Scientist: What stands out at this site on the flagellar protein FliJ from Acinetobacter?

Colleague: A tyrosine on a helix, with a ring to pack against and a hydroxyl for hydrogen bonds. All structures and binding outcomes here are computed, not measured.

Scientist: The target sequence is: MIITSNLKKRKEMMKILEYQYMTLKLEVGDLKEKKQKADFKQQQDEYKYLNLLANFSEFKKRYGLILDNHIYEENFILINKKYNDYIESKKTCIALQELLQQRLDALVIHKRKVDHLKDSIKKDELNILFENI

The starting antibody Fv, with its heavy chain (HC) and light chain (LC) each numbered sequentially, is: VH: DVQLQESGPSLVKPSQTLSLTCSVTGDSISNEFWSWIRKFPGNRLEYMGYVIGFVGTSYNPSLKSRISITRDTSKNQYYLDLNSVTTEDTATYYCANDPLIYWGQGTLVTVSA VL: DIVLTQSPATLSVTPGNSVSLSCRASQSVRSRLHWYQQKSHESPRLLIKAATTLDSGIPSRFSGSGSGTDFTLSINSVETEDFGMYFCQQNYIQPLTFGGGTKLEIK

Predicted complex (target, then binder):
């Protein structure tokens, strides 16, 4: 019967899809861990940058622009370094979130394919059973 | 690996200035935040403040104008000065990076007549 | 200042059982809350950073959850080496503040 030959092909495809689904789940898990670490790094860099800005701004208000040029130069270099650190860690978080979302979307789509194929196989197995009785 | 080590007197008389040194090894202090924390008898922890760069400081308001945190990059050290101490300043003092990931071993300072 | 309230103050547990420690903030600290362990005569040790992220080298029996104002540290199958003090600490608004601590002790 053509249904039983097609059913065998669908069961073989099912094994491939289940393997791919498990691979996607492992990738999502890995990306979640990387995202958590990146979020902590970004929080540290943001904290350092904002506190440095606030402290230097307050210091400038108290002492004005009569400070030694060396002090201004060193603080500007440090502020710029912390800004760059903050921007880079923020970019990393955004990139990881986008990649994680792409994998989560793929996981949902793949789960639907697996479930649909599984239901299709089960329905036809039941129909074959009833016809052979 | 970054290591921090507190040093200074273990006994200070009331009204004097408590002065501690934190020696940092394994990295330069030049571009990072460095802090002091203390632990009172009874396990209460208090964040005292930090230093960053030449002029960047932030102090816990509970310490008012009694606290000063300074640094010396040529020695790779930073310092705590706490003025006009009382017996209530008796605590174990820790140096740490900010945010508080690496901690020193702690040094007990007793304020007693 | 942001007040961090830890409960219970003391928690007695038989090794092998699981426990949960609470930390509540007087206002939102988002996810900028950290958990430390401190054993007698030692400096504090970072366990959980950013509310949920396990620090490197910390056993997987430790976990953190929560955001905003309500946070939990969980220890699955407590081991004898886990007894000591546990502190939460917020890194959102200066001055940084710590909770009052929870003492984990053998039952």
């Amino acid at each position: 019967m053509i249904i039983t030959s097609n059913l065998k092909k669908r069961k073989e495809m099912m094994k491939i899809l289940e393997y791919q689904y498990m691979t996607l789940k492992l990738e999502v898990g890995d990306l979640k861990e990387k995202k958590q670490k990146a979020d902590f790094k970004q929080q540290q860099d943001e904290y350092k940058y904002l506190n440095l800005l606030a402290n230097f701004s307050e210091f400038k208000k108290r002492y004005g622009l009569i400070l030694d040029n060396h002090i201004y130069e060193e603080n500007f270099i440090l502020i710029n370094k912390k800004y760059n650190d903050y921007i880079e860690s923020k970019k990393t978080c955004i990139a990881l979130q986008e990649l994680l979302q792409q994998r989560l979307d793929a996981l949902v789509i793949h789960k639907r394919k697996v479930d649909h194929l599984k239901d299709s196989i089960k329905k036809d197995e039941l129909n074959i059973l009833f016809e052979n009785i | 690996d970054v290591q921090l080590q507190e040093s200074g007197p273990s006994l200070v008389k009331p009204s004097q200035t408590l002065s501690l040194t934190c020696s940092v090894t394994g990295d330069s202090i030049s571009n990072e935040f460095w802090s002091w924390i203390r632990k009172f008898p009874g396990n209460r922890l208090e964040y005292m403040g930090y230093v960053i760069g030449f002029v960047g400081t932030s102090y816990n308001p509970s310490l008012k104008s009694r606290i000063s945190i300074t640094r010396d990059t040529s020695k790779n050290q930073y310092y705590l000065d706490l003025n006009s101490v009382t017996t209530e300043d008796t605590a174990t003092y820790y140096c740490a990076n900010d945010p508080l990931i690496y901690w020193g071993q702690g040094t007990l300072v007793t304020v007693s007549a | 200042d942001i007040v961090l309230t830890q409960s219970p103050a003391t928690l007695s547990v038989t090794p092998g059982n699981s426990v949960s420690l609470s930390c509540r903030a007087s206002q939102s600290v988002r996810s900028r809350l950290h958990w430390y362990q401190q054993k007698s005569h030692e400096s504090p040790r970072l366990l959980i950073k950013a509310a949920t992220t396990l620090d490197s080298g910390i056993p997987s029996r430790f976990s953190g959850s929560g955001s905003g104002t309500d946070f939990t540290l969980s220890i699955n199958s407590v081991e004898t080496e886990d007894f000591g003090m546990y502190f939460c600490q917020q890194n959102y608004i200066q001055p940084l503040t710590f909770g009052g601590g929870t003492k984990l002790e053998i039952k």

Colleague: That tyrosine is target Y47, and both chains reach it. Each mutant is compared with the parent sequence, meaning the best design so far.

Scientist: How would LC L96F fare?

Colleague: Likely worse, and the model cannot place it reliably. L96, in CDR-L3, only grazes target Y47. A rigid phenyl ring may be too bulky there.

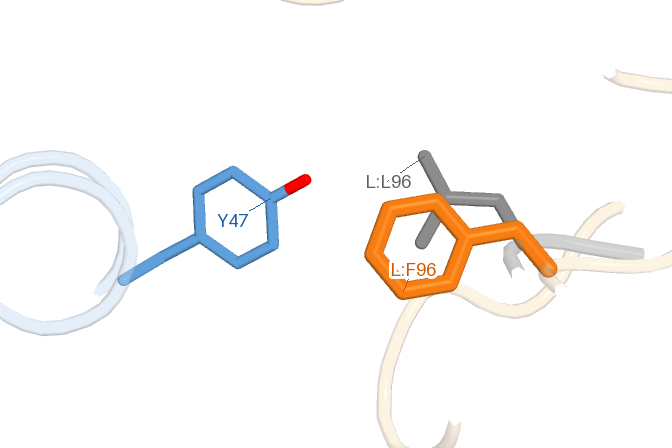
LC L96F overlaid on the parent pose near target Y47, with the old side chain gray, the new one orange and target residues blue. The close-ups each come from a single predicted structure, whose polar contacts are dashed; the text follows the consensus of the predictions, so the two can differ.

Scientist: Does HC F33L reduce binding?

Colleague: Yes, it is predicted to. This CDR-H1 ring lies against target K48, N51 and L52, and the mutant has no dependable pose. Leucine is hydrophobic too, but presumably cannot cover that patch as a flat ring does.

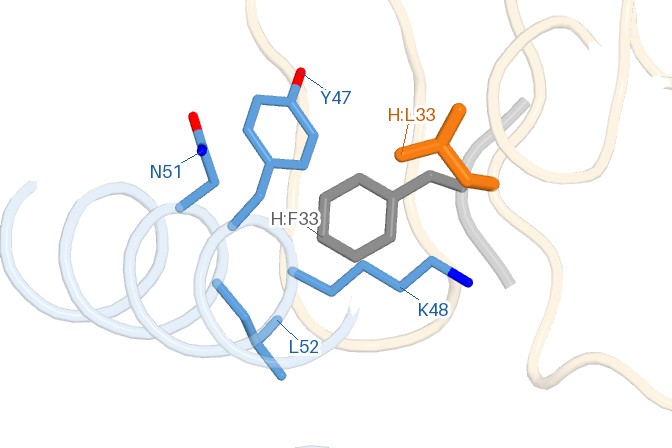
HC F33L overlaid on the parent pose near target Y47, K48, N51 and L52.

Scientist: Is binding better or worse with LC L96V?

Colleague: Worse, most likely, with an uncertain pose. Valine may fall short of target Y47. Since both larger and smaller side chains lose, leucine's shape seems to matter despite its light contact.

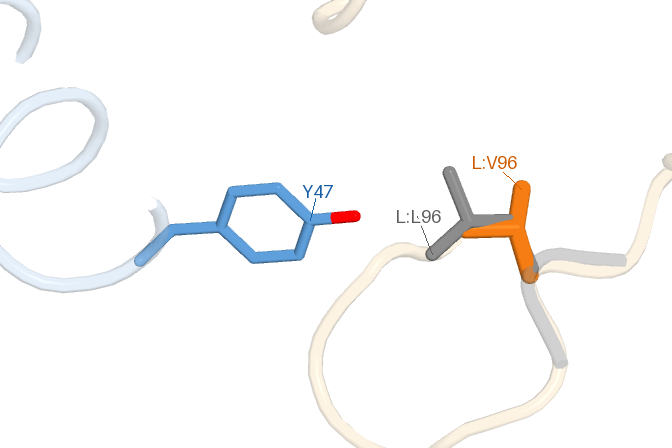
LC L96V overlaid on the parent pose near target Y47.

Scientist: Which way does HC D98P move binding?

Colleague: Downward, in the prediction. D98, in CDR-H3, hydrogen-bonds to target Y47 and packs against it. Proline cannot make that side-chain bond and restricts the backbone, which may be why no clear pose emerges.

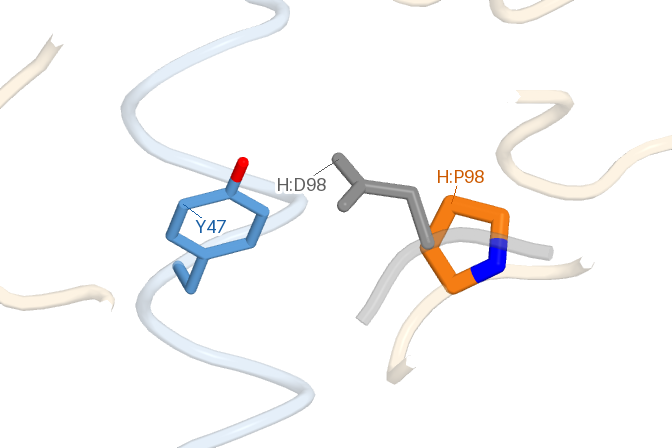
HC D98P overlaid on the parent pose near target Y47.

Scientist: What if the binder carries HC I52V?

Colleague: It likely does better, and becomes the parent sequence. In CDR-H2, isoleucine touches target L52 and L78, while valine keeps only L52. The backbone hydrogen bond from HC T57 to target N55 also goes, so the contacts don't explain the gain.

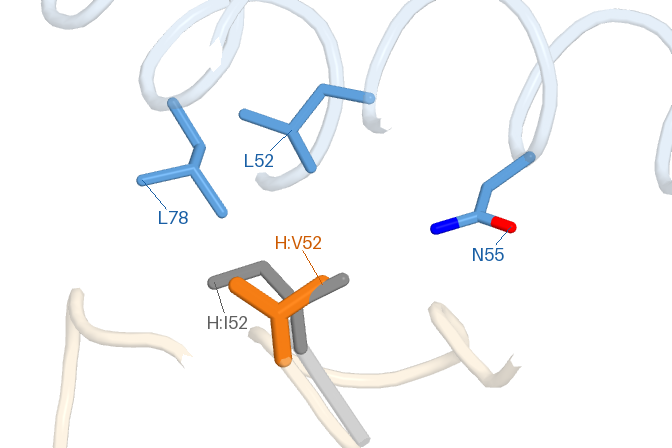
HC I52V with target L52, N55 and L78.

Scientist: On this parent, does HC F33L weaken binding?

Colleague: Yes, the predicted drop is large. The ring's packing on target K48, N51 and L52 again gives way to an unresolved pose. Two backgrounds now suggest that leucine cannot stand in for it.

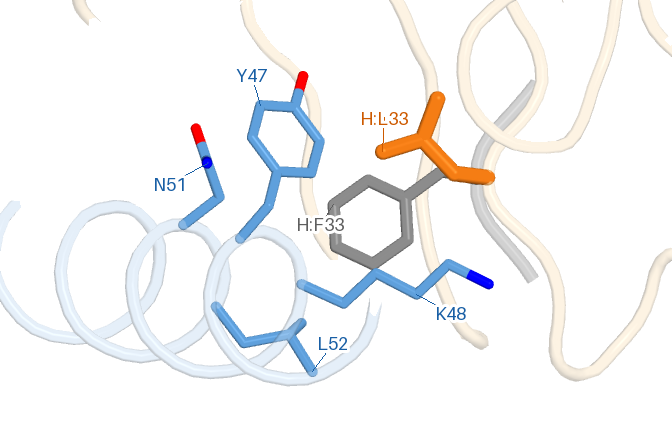
HC F33L overlaid on the updated parent's pose near target Y47, K48, N51 and L52.

Scientist: Does binding get worse or better with HC F54L+S58T and LC N91Y together?

Colleague: Better, most likely, and all three carry forward. In CDR-H2, L54 keeps phenylalanine's contact with target I71 and adds E74. T58 hydrogen-bonds to target N55, where serine had no lasting contact, and HC T57 regains its backbone bond there.

In CDR-L3, N91 only brushed target Y47, whereas Y91 packs against it and hydrogen-bonds to target Q43, although LC S31 loses its own bond to Q43. Tyrosine plausibly suits a spot with both aromatic and polar neighbors, but no single substitution can take the credit.

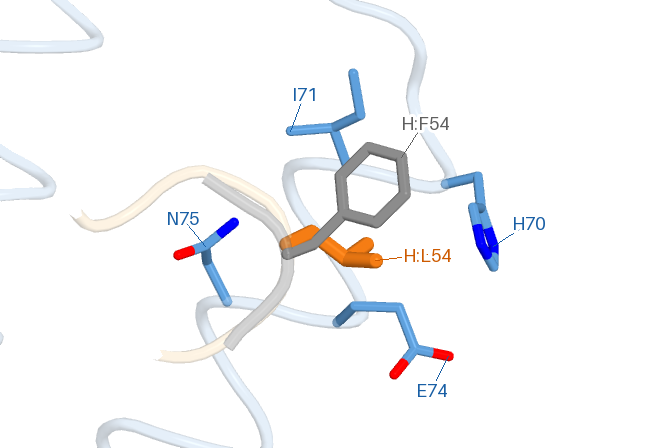
HC F54L with target H70, I71, E74 and N75.

Scientist: What is the direction of any change with LC I93E?

Colleague: Essentially none is predicted, so the parent sequence stays. Neither side chain at this CDR-L3 position holds a contact with the target, which probably explains why a new charge matters so little.

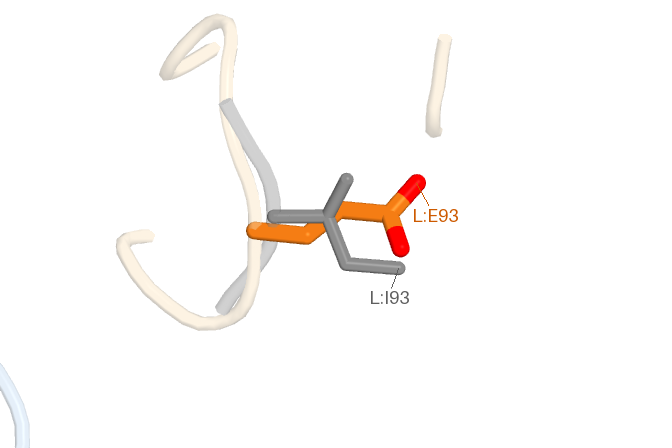
LC I93E, with no target residue close enough to draw.

Scientist: How would HC E32Y+D98I with LC L96Q compare?

Colleague: Likely far worse, with no trustworthy pose. In the parent, E32 of CDR-H1 forms salt bridges with target K48 and K82, while D98 and L96 both engage target Y47. The mutant removes two carboxylates and makes a hydrophobic contact polar. Any of these could contribute.

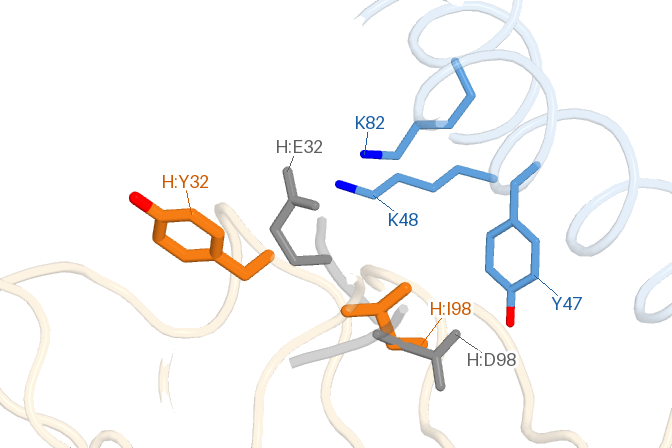
HC E32Y+D98I overlaid on the parent pose near target Y47, K48 and K82.

Scientist: Does HC E32N with LC S31V+Y91L reduce binding?

Colleague: Yes, sharply in the model, which finds no convincing placement. Asparagine cannot form E32's salt bridges. Valine replaces a CDR-L1 serine that just skims target Q43, and leucine lacks the hydroxyl and ring that Y91 offers target Q43 and Y47. This mutant alone cannot tell us which matters.

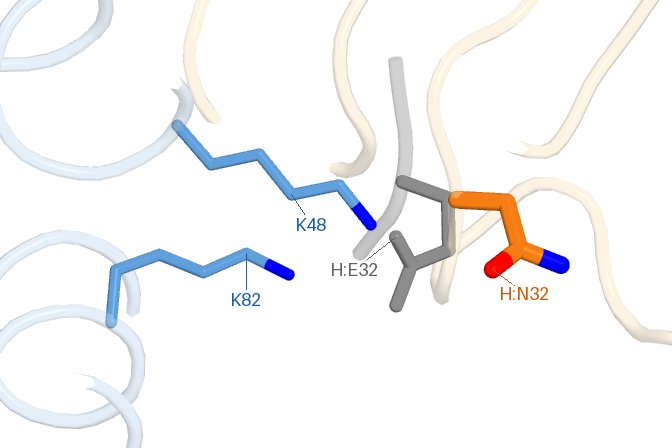
HC E32N overlaid on the parent pose near target K48 and K82.

Scientist: Is HC E32N with LC R30S+H34F+Y92R better or worse?

Colleague: Better, most likely, and it is the new parent sequence. N32 trades both salt bridges for a hydrogen bond to target K48. LC F34 packs on target F40 as histidine did, with a less polar ring that may suit it. LC positions 30 and 92 have no persistent target contact before or after. Elsewhere, HC P99 gains packing on target Q44, LC Y91 on target Q43, and LC S31 recovers its bond to Q43.

Scientist: What does that say about E32N?

Colleague: The salt bridges are dispensable in this combination, so the previous loss may owe more to LC S31V or Y91L. It doesn't show that asparagine itself helps.

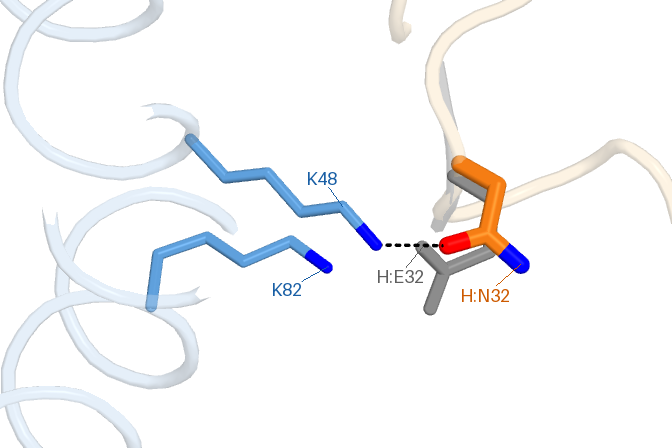
HC E32N with target K48 and K82.

Scientist: Which way does binding go with HC N31W+Y50H+G56P and LC L96R?

Colleague: Steeply downward, by prediction, and the pose becomes unreliable. In the parent, HC N31 packs on target L78 and bonds to K82 through its backbone. HC Y50 packs on and hydrogen-bonds to target N55, which HC G56 grazes. Tryptophan adds bulk, histidine shortens the reach, proline constrains the loop, and arginine puts charge where L96 meets target Y47. Their effects can't be separated.

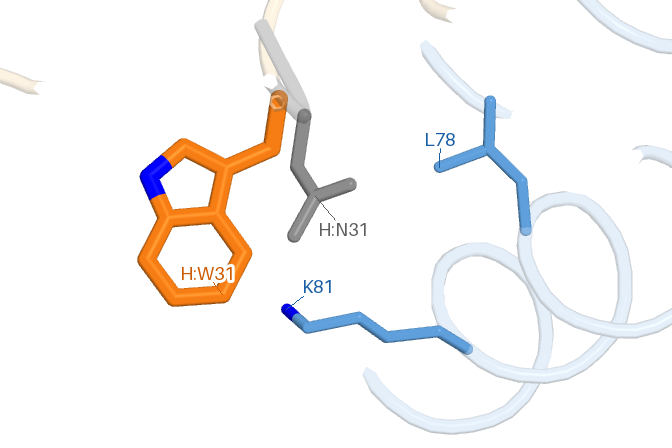
HC N31W with target L78 and K81.

Scientist: How would the binder fare with HC G56I+T58N+I101P?

Colleague: Likely worse. I56 reaches target L52, F56 and N75, well beyond glycine, and N58 keeps the bond to target N55 while adding packing. But in CDR-H3, P101 gives up isoleucine's contact with target F40 and only brushes Q44. HC F33, Y50 and V52 also lose packing on target N51, N55 and L52, respectively. The new contacts seem to come at the expense of established ones.

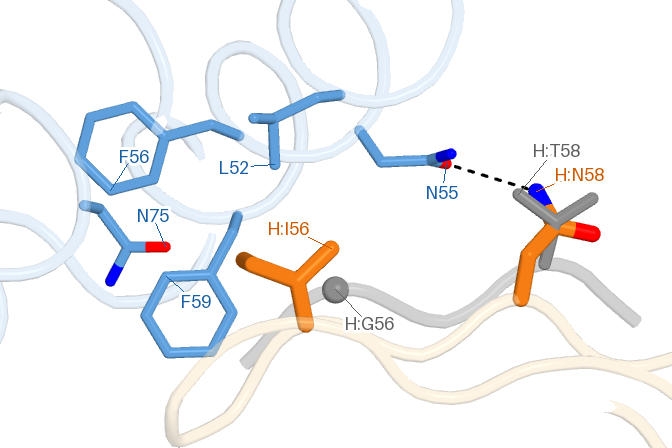
HC G56I+T58N with target L52, N55, F56, F59 and N75.

Scientist: Does HC N32W+Y50Q+T58Y+I101S lower binding?

Colleague: Yes, a large loss is expected, with no settled pose. It replaces the side chains that hydrogen-bond to target K48 and N55, and puts a small polar serine where isoleucine meets target F40. Disturbing three patches at once may be too much.

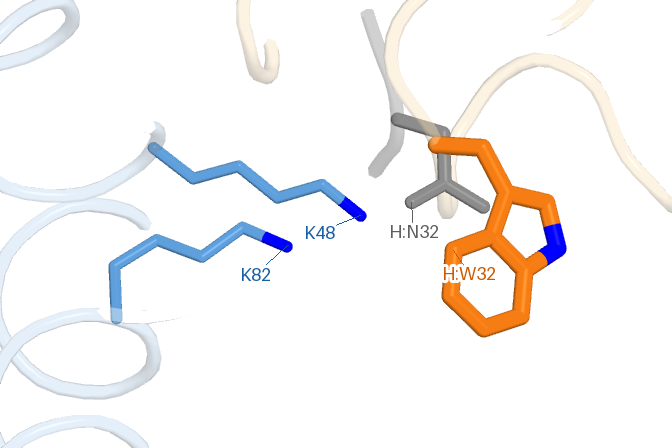
HC N32W overlaid on the parent pose near target K48 and K82.

Scientist: And is LC I93E better or worse on the current parent?

Colleague: Most likely neither, and it is not kept. Position 93 still has no stable target contact. HC Y50 picks up packing on target N51, without a clear benefit.

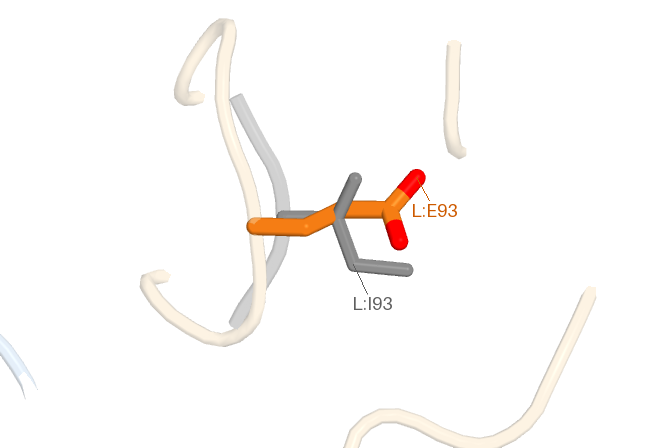
LC I93E on the current parent, with no target residue near enough to show.

Scientist: Which design is best overall?

Colleague: The one with HC E32N+I52V+F54L+S58T and LC R30S+H34F+N91Y+Y92R. It is predicted to bind far better than the start, with moderate confidence in the modelled interface.

Its sequence is: VH: DVQLQESGPSLVKPSQTLSLTCSVTGDSISNNFWSWIRKFPGNRLEYMGYVVGLVGTTYNPSLKSRISITRDTSKNQYYLDLNSVTTEDTATYYCANDPLIYWGQGTLVTVSA VL: DIVLTQSPATLSVTPGNSVSLSCRASQSVSSRLFWYQQKSHESPRLLIKAATTLDSGIPSRFSGSGSGTDFTLSINSVETEDFGMYFCQQYRIQPLTFGGGTKLEIK

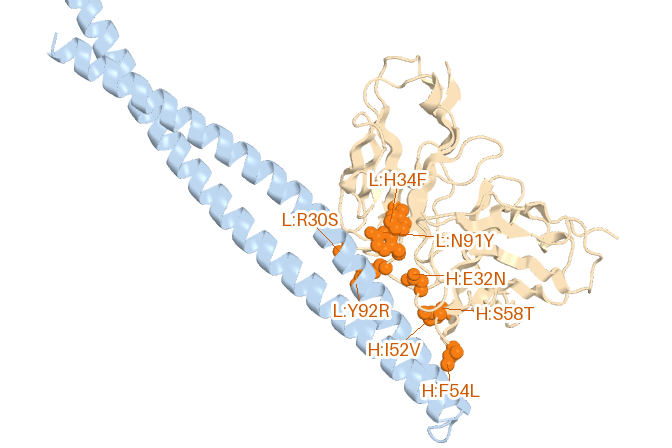
The final complex, with the target pale blue, the binder pale orange and the substituted side chains as orange spheres.

Scientist: So what does this target want from a binder?

Colleague: The predictions favor surrounding target Y47 with hydrogen-bond partners, HC D98 and LC Q94, and aliphatic packing from LC L96 and HC P99. They favor a ring at HC 33 over target K48, N51 and L52, and valine over isoleucine at HC 52.

With support only from combined substitutions, they also favor hydroxyl side chains at HC 50 and 58 for target N55, and at LC 31 and 91 for target Q43. Likewise, target F40 appears to suit hydrophobic partners at HC 101 and LC 34. HC 32 can meet target K48 with either an acid or an amide, and LC 93 tolerates a charge.

They argue against leucine at HC 33, proline at HC 98, resizing LC L96, and replacing several established contacts at once with very different chemistry.